What an antibody needs to grip the Phe7 face of a plasmid stabilization protein

Phe7 is the residue to look at first on this target, a plasmid stabilization protein from Methanomicrobiales. It is an aromatic side chain on a strand, next to a greasy helix face that includes Ala20, Thr23, Ile24 and Ile27. Two acids, Asp12 and Asp70, also lie within the site, so a binder meets oily surface and negative charge together. Everything below about structure and binding is computed, and none of it has been tested at the bench.

Target sequence: MTYSIGFSKAGDRDISKLPADVTIRIIKALEKILDDPFVHIQKMKGDHAPPQYKIRVGEYRVILILDKSDNTLLVDGAGHRSTIYKRYGKG

The binder is an antibody Fv, with a heavy chain (HC) and a light chain (LC), each numbered sequentially from its first residue. Any residue without a chain label belongs to the target.

Starting binder: VH: EVQLVESGAEVKKPGASVKVSCKASGYTFLTLDIHWVRQAPGQRLEWMGWILPVLDTTKYSQKFQDRVTITRDTSASTAYMELSSLRSEDTAIYYCARPLRPRIRLSGGPGRSTLAYWGQGTLVTVSS VL: QSALTQPASVSGSPGQSITISCTGTSSDVGNLKYVSWFQQHPGKAPKLMLYDFSKRASGVSSRFSGSKSGNTASLTISGLQAEDEADYYCSSDTRNDEVVFGGGTKLTVL

Modelled complex:
């Protein structure tokens, strides 16, 4: 299965603010799940449309949207665990 | 405003090497591949290779794989193409180029050839 | 031999429509995927006109359209104008994560 990693406008902005070493770790983690997406992702609570998932990369979290029709794993957000959920938990 | 700015023209002798730089701005350098494409006078476009900066992953055209090395400096948002053992037929304009957003391919992904942004080109002349 | 075959030249008169073909001819390209079209005027870098066979890049006139049939992609320019005179290249991804360009087509506007 050929998959790609995409970035929403918000996701791209988040990634651009991270230290380079953190960005590298996140991208390597995402590359690993392209072969088996559900090994490392966790569906977020709530009835989001489309569904939202997350992965953990050290103290950082990456918010994902999985689009199987476009073969894309879309990064919608990325940030430190202490701050990233403010955007997603308030609704 | 995505910009790719290349280094200046070069004149080289046969057997030498050349290294062309491509400084990127206006987007997230780490996560998008940068391609190198050359064009000899009056000739077709020839794809040489790409680099994905975040993983330092490269892919080279079979024609150039023995002579080309593509690298990057992430702190400078700059990619480089080095071509060794130059011959007169390597006289060409060397372009860097970047795919269209918003999809970024890490490996095995489609859509790399949608090259929306191009540098201004660097003329490399190889003569005795 | 290019893995993508284009005619060497095509010509047309102002106001006419012309079509440039791009055919996959090697196992490396297999079925065509993600074909893009580029316009290049003398002395200039290539400009992306179409991507994904038929999607227009930003600012590109609706006179430019694209299609795919089998292993052949086509670029059609309607209402031909003098400034359309240029070289046109198709590109595609290969199954090995490489990029290939067609040999180019010189469009002459009479």

In the starting model the heavy chain makes the listed contacts. In CDR-H1, HC Thr28 hydrogen-bonds to Asp12, HC Leu30 sits on Ala20 and Thr23, and HC Thr31 touches Phe7 and Ile27. In CDR-H2, HC Val54 and HC Leu55 cover the helix around Ile27. In CDR-H3, HC Arg101 pairs with Asp12, HC Arg103 pairs with Asp70, and the backbone of HC Ile104 hydrogen-bonds with the backbone of Ile5. This is the first baseline.

Round 1 makes one mutation, HC isoleucine 104 to valine. In this model, it appears to leave the binder worse at binding the target, so the baseline stays. HC Ile104 lies against Phe7 as well as pairing with Ile5 through its backbone. With valine, the model no longer settles on a reliable placement. Valine is smaller and just as oily, so lost contact area beside Phe7 is a possible reason.

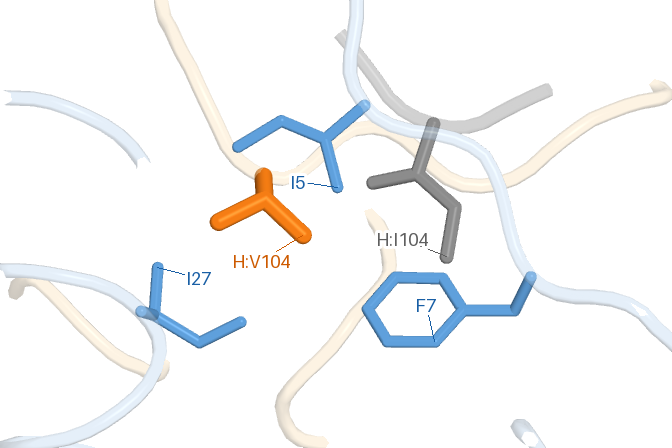
HC isoleucine 104 to valine, laid onto the earlier design's pose, near Ile5, Phe7 and Ile27, with the old side chain gray, the new one orange and the target's residues blue. Only one of the repeated predictions is pictured each time, with dashes for its possible hydrogen bonds; only those that persist from model to model count as bonds in the text.

Round 2 combines HC leucine 30 to asparagine, arginine 101 to phenylalanine, proline 102 to tryptophan and isoleucine 104 to leucine. Together they appear detrimental to predicted binding, and the baseline is kept. Before the change, Leu30 covers Ala20 and Thr23, Arg101 pairs with Asp12, Pro102 only grazes Gly6 and Phe7, and Ile104 holds Ile5 and Phe7. None of the replacements gets a dependable position. Losing the positive charge facing Asp12 may contribute, but the four can't be separated.

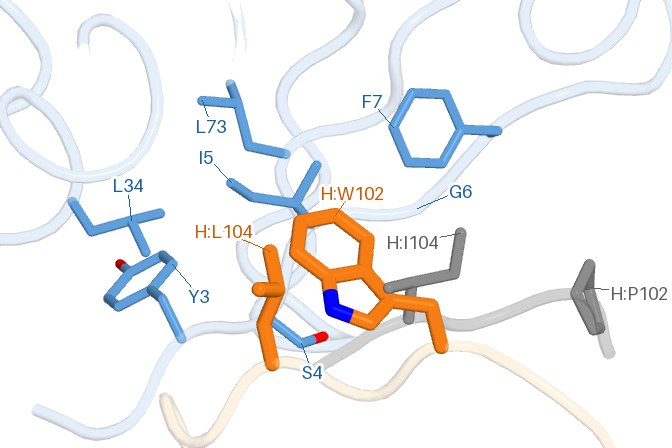
HC isoleucine 104 to leucine and proline 102 to tryptophan, laid onto the earlier design's pose, near Ile5, Gly6, Phe7 and Leu34.

Round 3 is HC leucine 55 to glutamate, in CDR-H2. Relative to the baseline, this variant probably binds far worse, and it is dropped. Leu55 rests on Ile27, Lys28 and Glu31 of the target helix, while the glutamate has no trustworthy placement there. The likely problem is a charged group replacing an oily one beside Ile27, with Glu31 adding a like charge nearby.

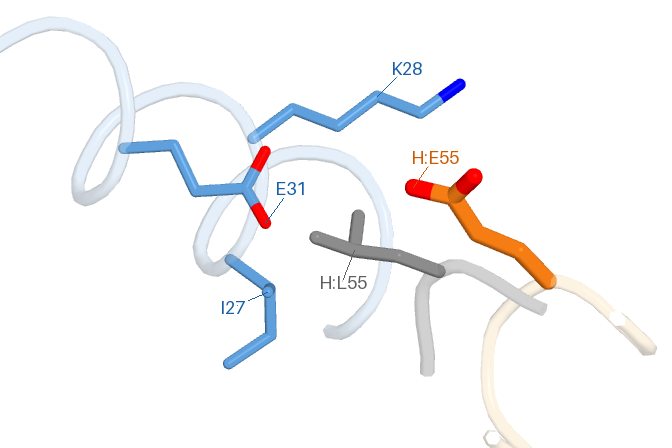
HC leucine 55 to glutamate, near Ile27, Lys28 and Glu31.

Round 4 groups HC threonine 31 to isoleucine, arginine 101 to threonine, arginine 105 to serine and glycine 109 to aspartate. The binder is altered by all four at once. Its predicted grip on the target is thereby loosened, and the baseline holds. Arg101 starts out paired with Asp12, Arg105 lies on Ser4, Thr31 touches Phe7 and Ile27, and Gly109 has no steady contact. The new side chains can't be placed with any certainty. Removing two positive charges from an acidic site plausibly hurts, though no single mutation can be blamed.

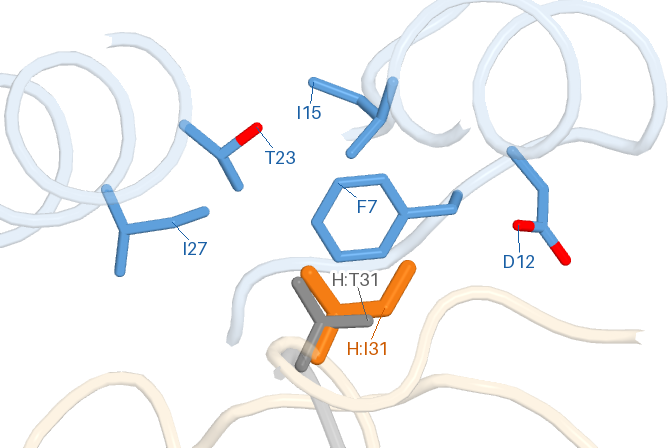
HC threonine 31 to isoleucine, near Phe7, Asp12, Thr23 and Ile27.

Round 5 brings HC threonine 31 to isoleucine again, now with HC proline 110 to glycine, LC alanine 57 to proline and LC aspartate 97 to glycine. In this model, the set appears to leave the binder far better at binding the target, and all four mutations carry forward into a new baseline. HC Ile31 keeps the contacts with Phe7 and Ile27, and the other three positions touch nothing steadily before or after. The whole pose shifts, however: HC Arg103 gains a hydrogen bond and packing at Ser4, and HC Leu106 reaches Leu34. A more oily residue at 31 suits Phe7 and Ile27, but the contacts don't show which mutation drives the gain.

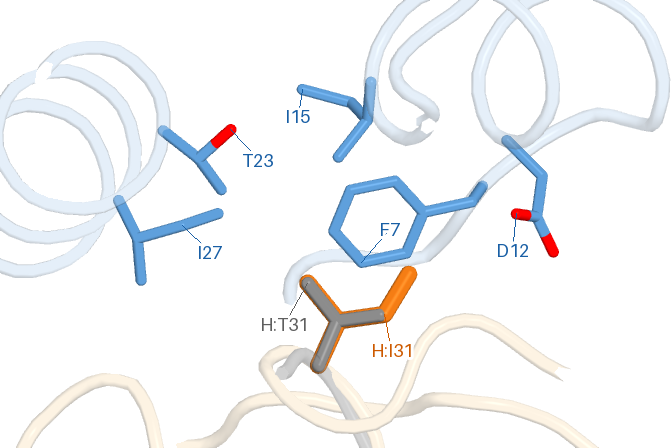
HC threonine 31 to isoleucine, near Phe7, Asp12, Thr23 and Ile27.

Round 6 is HC arginine 103 to histidine, in CDR-H3. It appears strongly detrimental to predicted binding, so the baseline is unchanged. Arg103 now does several jobs, with a salt bridge to Asp70 plus hydrogen bonds and packing at Ser4 and Thr72. The histidine merely grazes Ile5. It is shorter than arginine and usually carries little charge at neutral pH, which probably explains why the Asp70 pairing goes.

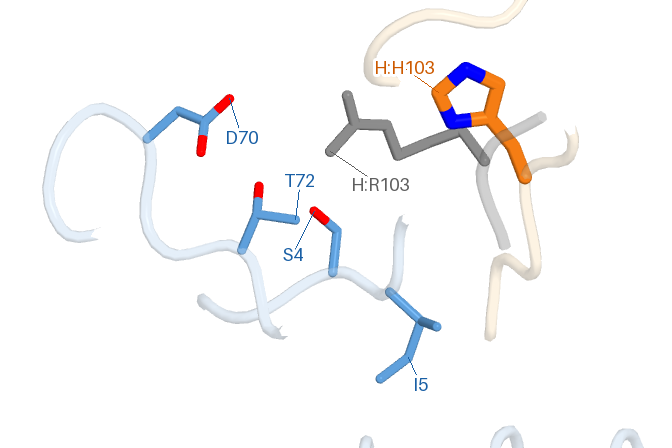
HC arginine 103 to histidine, near Ser4, Ile5, Asp70 and Thr72.

Round 7 puts together HC isoleucine 31 to threonine, proline 102 to serine, arginine 103 to leucine and glycine 108 to aspartate. Relative to the baseline, the combination probably binds far worse, and it is set aside. It gives up the oily contacts of Ile31 with Phe7 and Ile27, the touch of Pro102 on Phe7, and the Arg103 network around Asp70, while Gly108 only skims Glu31. The new residues land nowhere the model trusts. Leucine can't offer charge to Asp70, which is a likely part of the loss, but not a proven one.

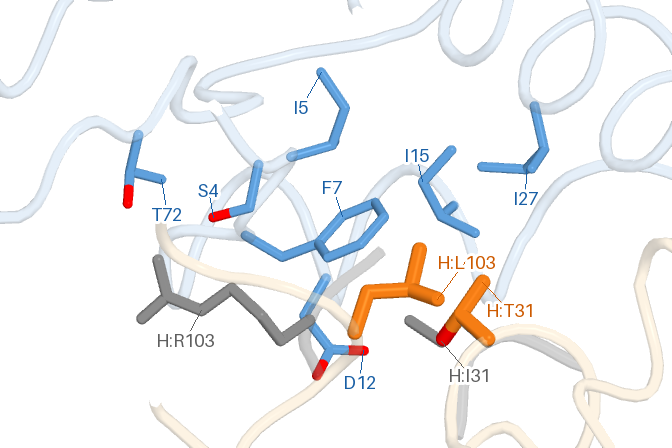
HC arginine 103 to leucine and isoleucine 31 to threonine, laid onto the earlier design's pose, near Ser4, Phe7, Ile27 and Thr72.

Round 8 returns to CDR-H2 with HC leucine 55 to lysine. The binder is altered by this one swap. Its predicted grip on the target is thereby greatly loosened, and the baseline remains. In this baseline Leu55 lies on Ile27 and Lys28, and the lysine finds no settled position. As with glutamate, a charge replaces an oily group next to Ile27, and this time Lys28 is a like-charged neighbor.

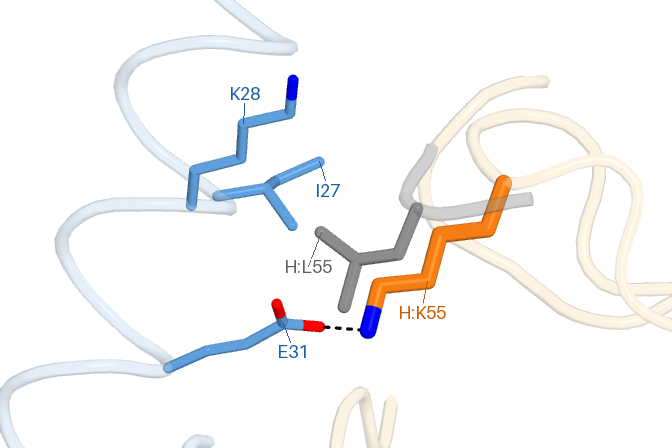
HC leucine 55 to lysine, near Ile27, Lys28 and Glu31.

Round 9 is HC proline 102 to alanine. In this model, it appears to leave the binder worse at binding the target, and the baseline stands. Pro102 presses on Phe7, whereas the alanine only brushes Ser4 and Ile5. Alanine is smaller, so the simplest inference is that it covers less of the aromatic ring.

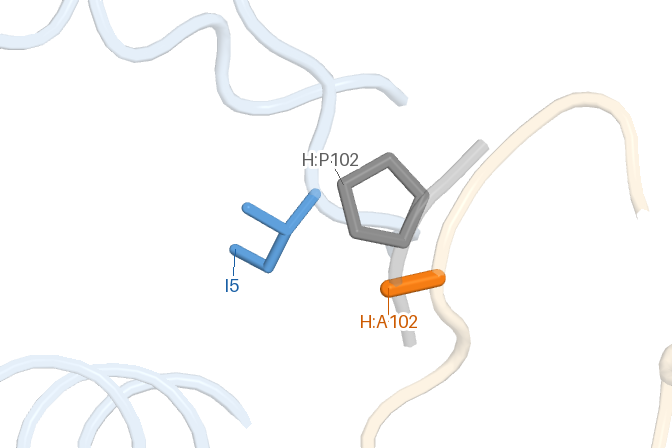
HC proline 102 to alanine, with the old binder laid onto the new pose, near Ile5.

Round 10 uses HC isoleucine 31 to proline, proline 102 to alanine, arginine 103 to glutamine and glycine 108 to arginine. The combination appears strongly detrimental to predicted binding, and nothing is carried forward. The contacts at stake are Ile31 on Phe7 and Ile27, Pro102 on Phe7, and Arg103 with Ser4, Asp70 and Thr72. The model places none of the substitutes convincingly. Glutamine is polar but uncharged, so losing the salt bridge to Asp70 is a reasonable suspect among the four.

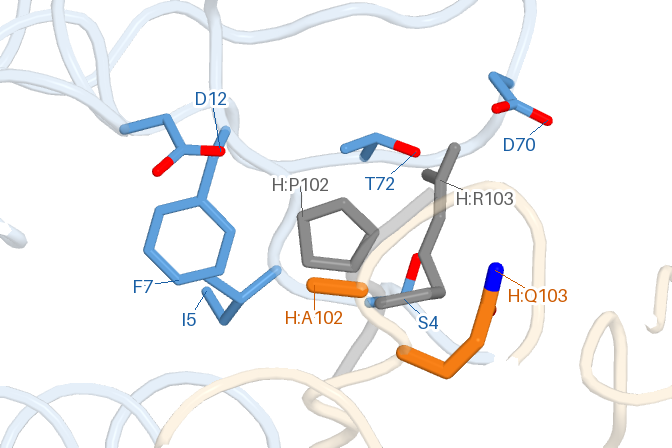
HC arginine 103 to glutamine and proline 102 to alanine, laid onto the earlier design's pose, near Ser4, Phe7, Asp70 and Thr72.

Round 11 makes HC leucine 30 to methionine, leucine 55 to aspartate, arginine 103 to serine and leucine 106 to glutamine. Relative to the baseline, this variant probably binds far worse, and the baseline stays. Three oily residues change, at Ala20 and Thr23, at Ile27 and Lys28, and at Leu34, along with the arginine facing Asp70. None of the new side chains has a believable resting place. Serine is small and neutral and can't replace the arginine's charge, but the shares of the loss remain unknown.

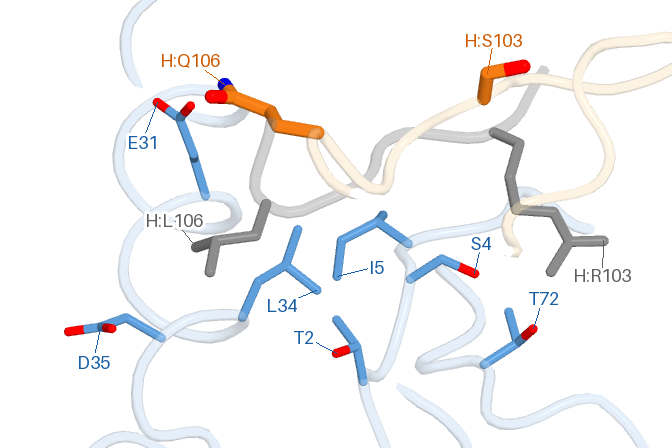
HC arginine 103 to serine and leucine 106 to glutamine, laid onto the earlier design's pose, near Ser4, Glu31, Leu34 and Thr72.

Round 12 tries HC leucine 30 to isoleucine. The binder is altered only in the shape of one side chain. Its predicted grip on the target is thereby greatly loosened, and the mutation is not kept. Leu30 covers Ala20 and Thr23, and the isoleucine has no clear position there. The two residues match in size and oiliness, so the difference presumably lies in where the side chain branches.

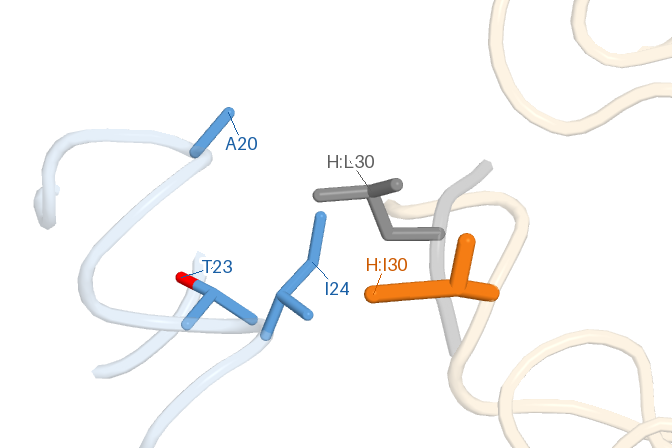
HC leucine 30 to isoleucine, near Ala20, Thr23 and Ile24.

Round 13 is HC leucine 106 to proline, in CDR-H3. In this model, it appears to leave the binder far better at binding the target, and it becomes part of the new baseline. Leu106 touches Leu34 alone, while Pro106 lies on both Thr2 and Leu34. Proline is still nonpolar and is more rigid, which may help hold the loop against this patch.

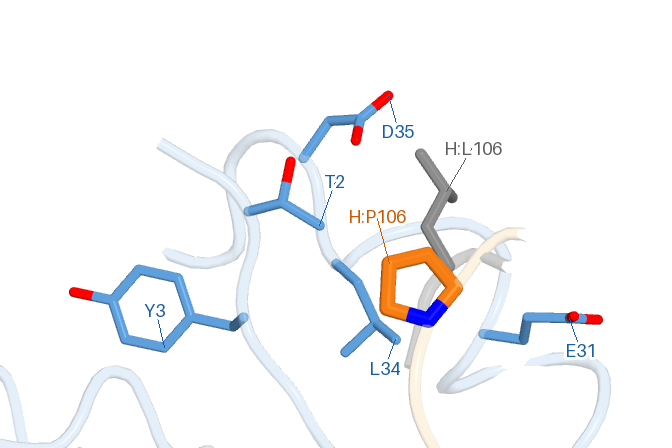
HC leucine 106 to proline, near Thr2, Tyr3, Glu31 and Leu34.

Round 14 repeats HC arginine 103 to histidine on the new baseline. It again appears strongly detrimental to predicted binding, so the baseline is retained. The salt bridge to Asp70 and the hydrogen bonds to Ser4 and Thr72 vanish, leaving a faint touch on Ile5. HC Pro106 also comes off Leu34, and an added contact from HC Ile31 to Ile27 doesn't compensate. Weaker positive charge beside Asp70 fits the result here too.

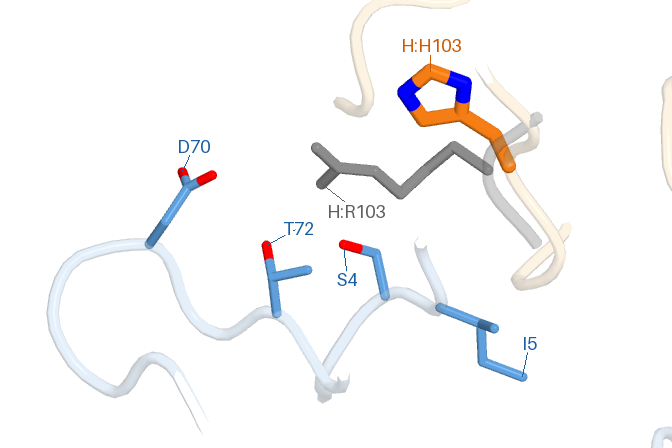
HC arginine 103 to histidine, near Ser4, Ile5, Asp70 and Thr72.

Round 15 is HC arginine 105 to tyrosine. Relative to the baseline, it probably binds far worse, and the baseline is left alone. Arg105 only skims Ser4 and Leu34, and the tyrosine actually lies more firmly on Ser4. Elsewhere, HC Arg101 pairs with Asp70 and HC Ile104 reaches Leu30 of the target, but HC Leu30 leaves Ala20 and Thr23, and LC Asp52 brings a like charge near Asp70. The bulkier aromatic ring may cost more in displaced neighbors than it earns.

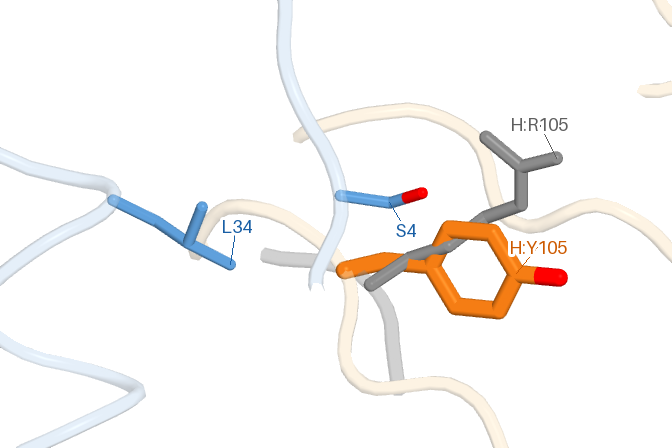
HC arginine 105 to tyrosine, near Ser4 and Leu34.

Round 16 is HC threonine 28 to tyrosine, in CDR-H1. The binder is altered at the residue facing Asp12. Its predicted grip on the target is thereby greatly loosened, and the threonine stays. Thr28 hydrogen-bonds to Asp12 and touches Ser16. Tyrosine spreads over Ile15, Ser16 and Thr23 but loses that bond, and HC Leu30 comes off Thr23. The larger side chain probably crowds its neighbor.

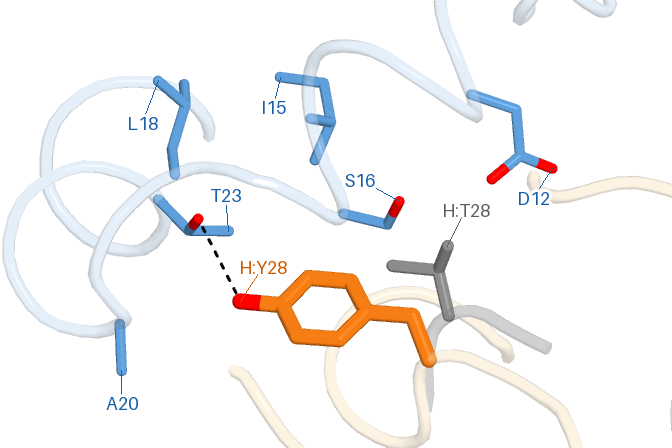
HC threonine 28 to tyrosine, near Asp12, Ile15, Ser16 and Thr23.

Round 17 is HC leucine 32 to tyrosine. In this model, it appears to leave the binder far worse at binding the target, and the baseline stands. Leu32 has no steady contact with the target, and the tyrosine can't be placed reliably, so the contacts don't explain the loss. A bulkier, more polar side chain may disturb the loop itself.

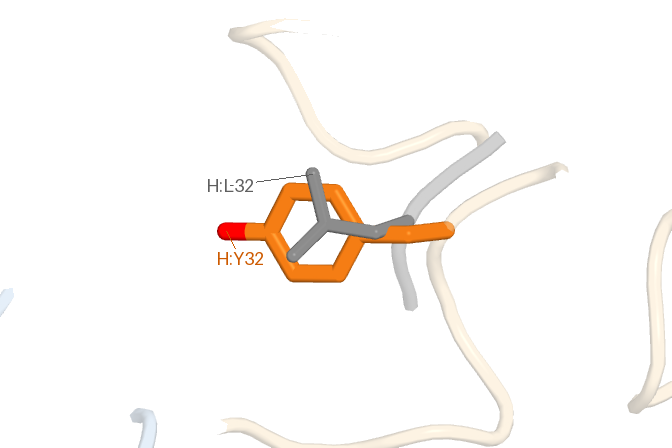
HC leucine 32 to tyrosine, with no target residue close enough to be drawn.

The best design overall is therefore the round 13 binder. It differs from the start by HC threonine 31 to isoleucine, leucine 106 to proline and proline 110 to glycine, plus LC alanine 57 to proline and aspartate 97 to glycine. It is predicted to bind far better than the starting design.

Final binder: VH: EVQLVESGAEVKKPGASVKVSCKASGYTFLILDIHWVRQAPGQRLEWMGWILPVLDTTKYSQKFQDRVTITRDTSASTAYMELSSLRSEDTAIYYCARPLRPRIRPSGGGGRSTLAYWGQGTLVTVSS VL: QSALTQPASVSGSPGQSITISCTGTSSDVGNLKYVSWFQQHPGKAPKLMLYDFSKRPSGVSSRFSGSKSGNTASLTISGLQAEDEADYYCSSDTRNGEVVFGGGTKLTVL

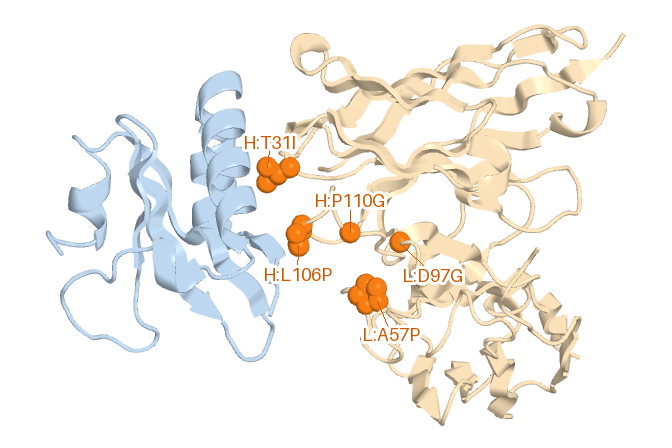
The whole final complex, with the target pale blue, the binder pale orange and the side chains that differ from the start shown as orange spheres.

So what does this target want? The predictions favor a long, positively charged side chain at HC 103, where arginine serves Asp70, Ser4 and Thr72 together. Histidine fails there twice on its own, and leucine, glutamine and serine appear only in losing combinations. They also favor leucine at HC 55 against Ile27, since either sign of charge costs a lot, and leucine at HC 30 over Ala20 and Thr23, where even isoleucine does poorly.

Around Phe7, keep isoleucine at HC 104 and proline at HC 102, because trimming either one alone is predicted to hurt. Proline at HC 106, on Thr2 and Leu34, is the clearest single gain. Isoleucine at HC 31 looks sensible against Phe7 and Ile27, but it has been in both a losing and a winning set, so its own effect is open. At HC 28, a small residue that can hydrogen-bond to Asp12 looks better than a large ring. Avoid tyrosine at HC 28, 32 and 105, and be wary of giving up arginine at HC 101, which has only been changed alongside other residues.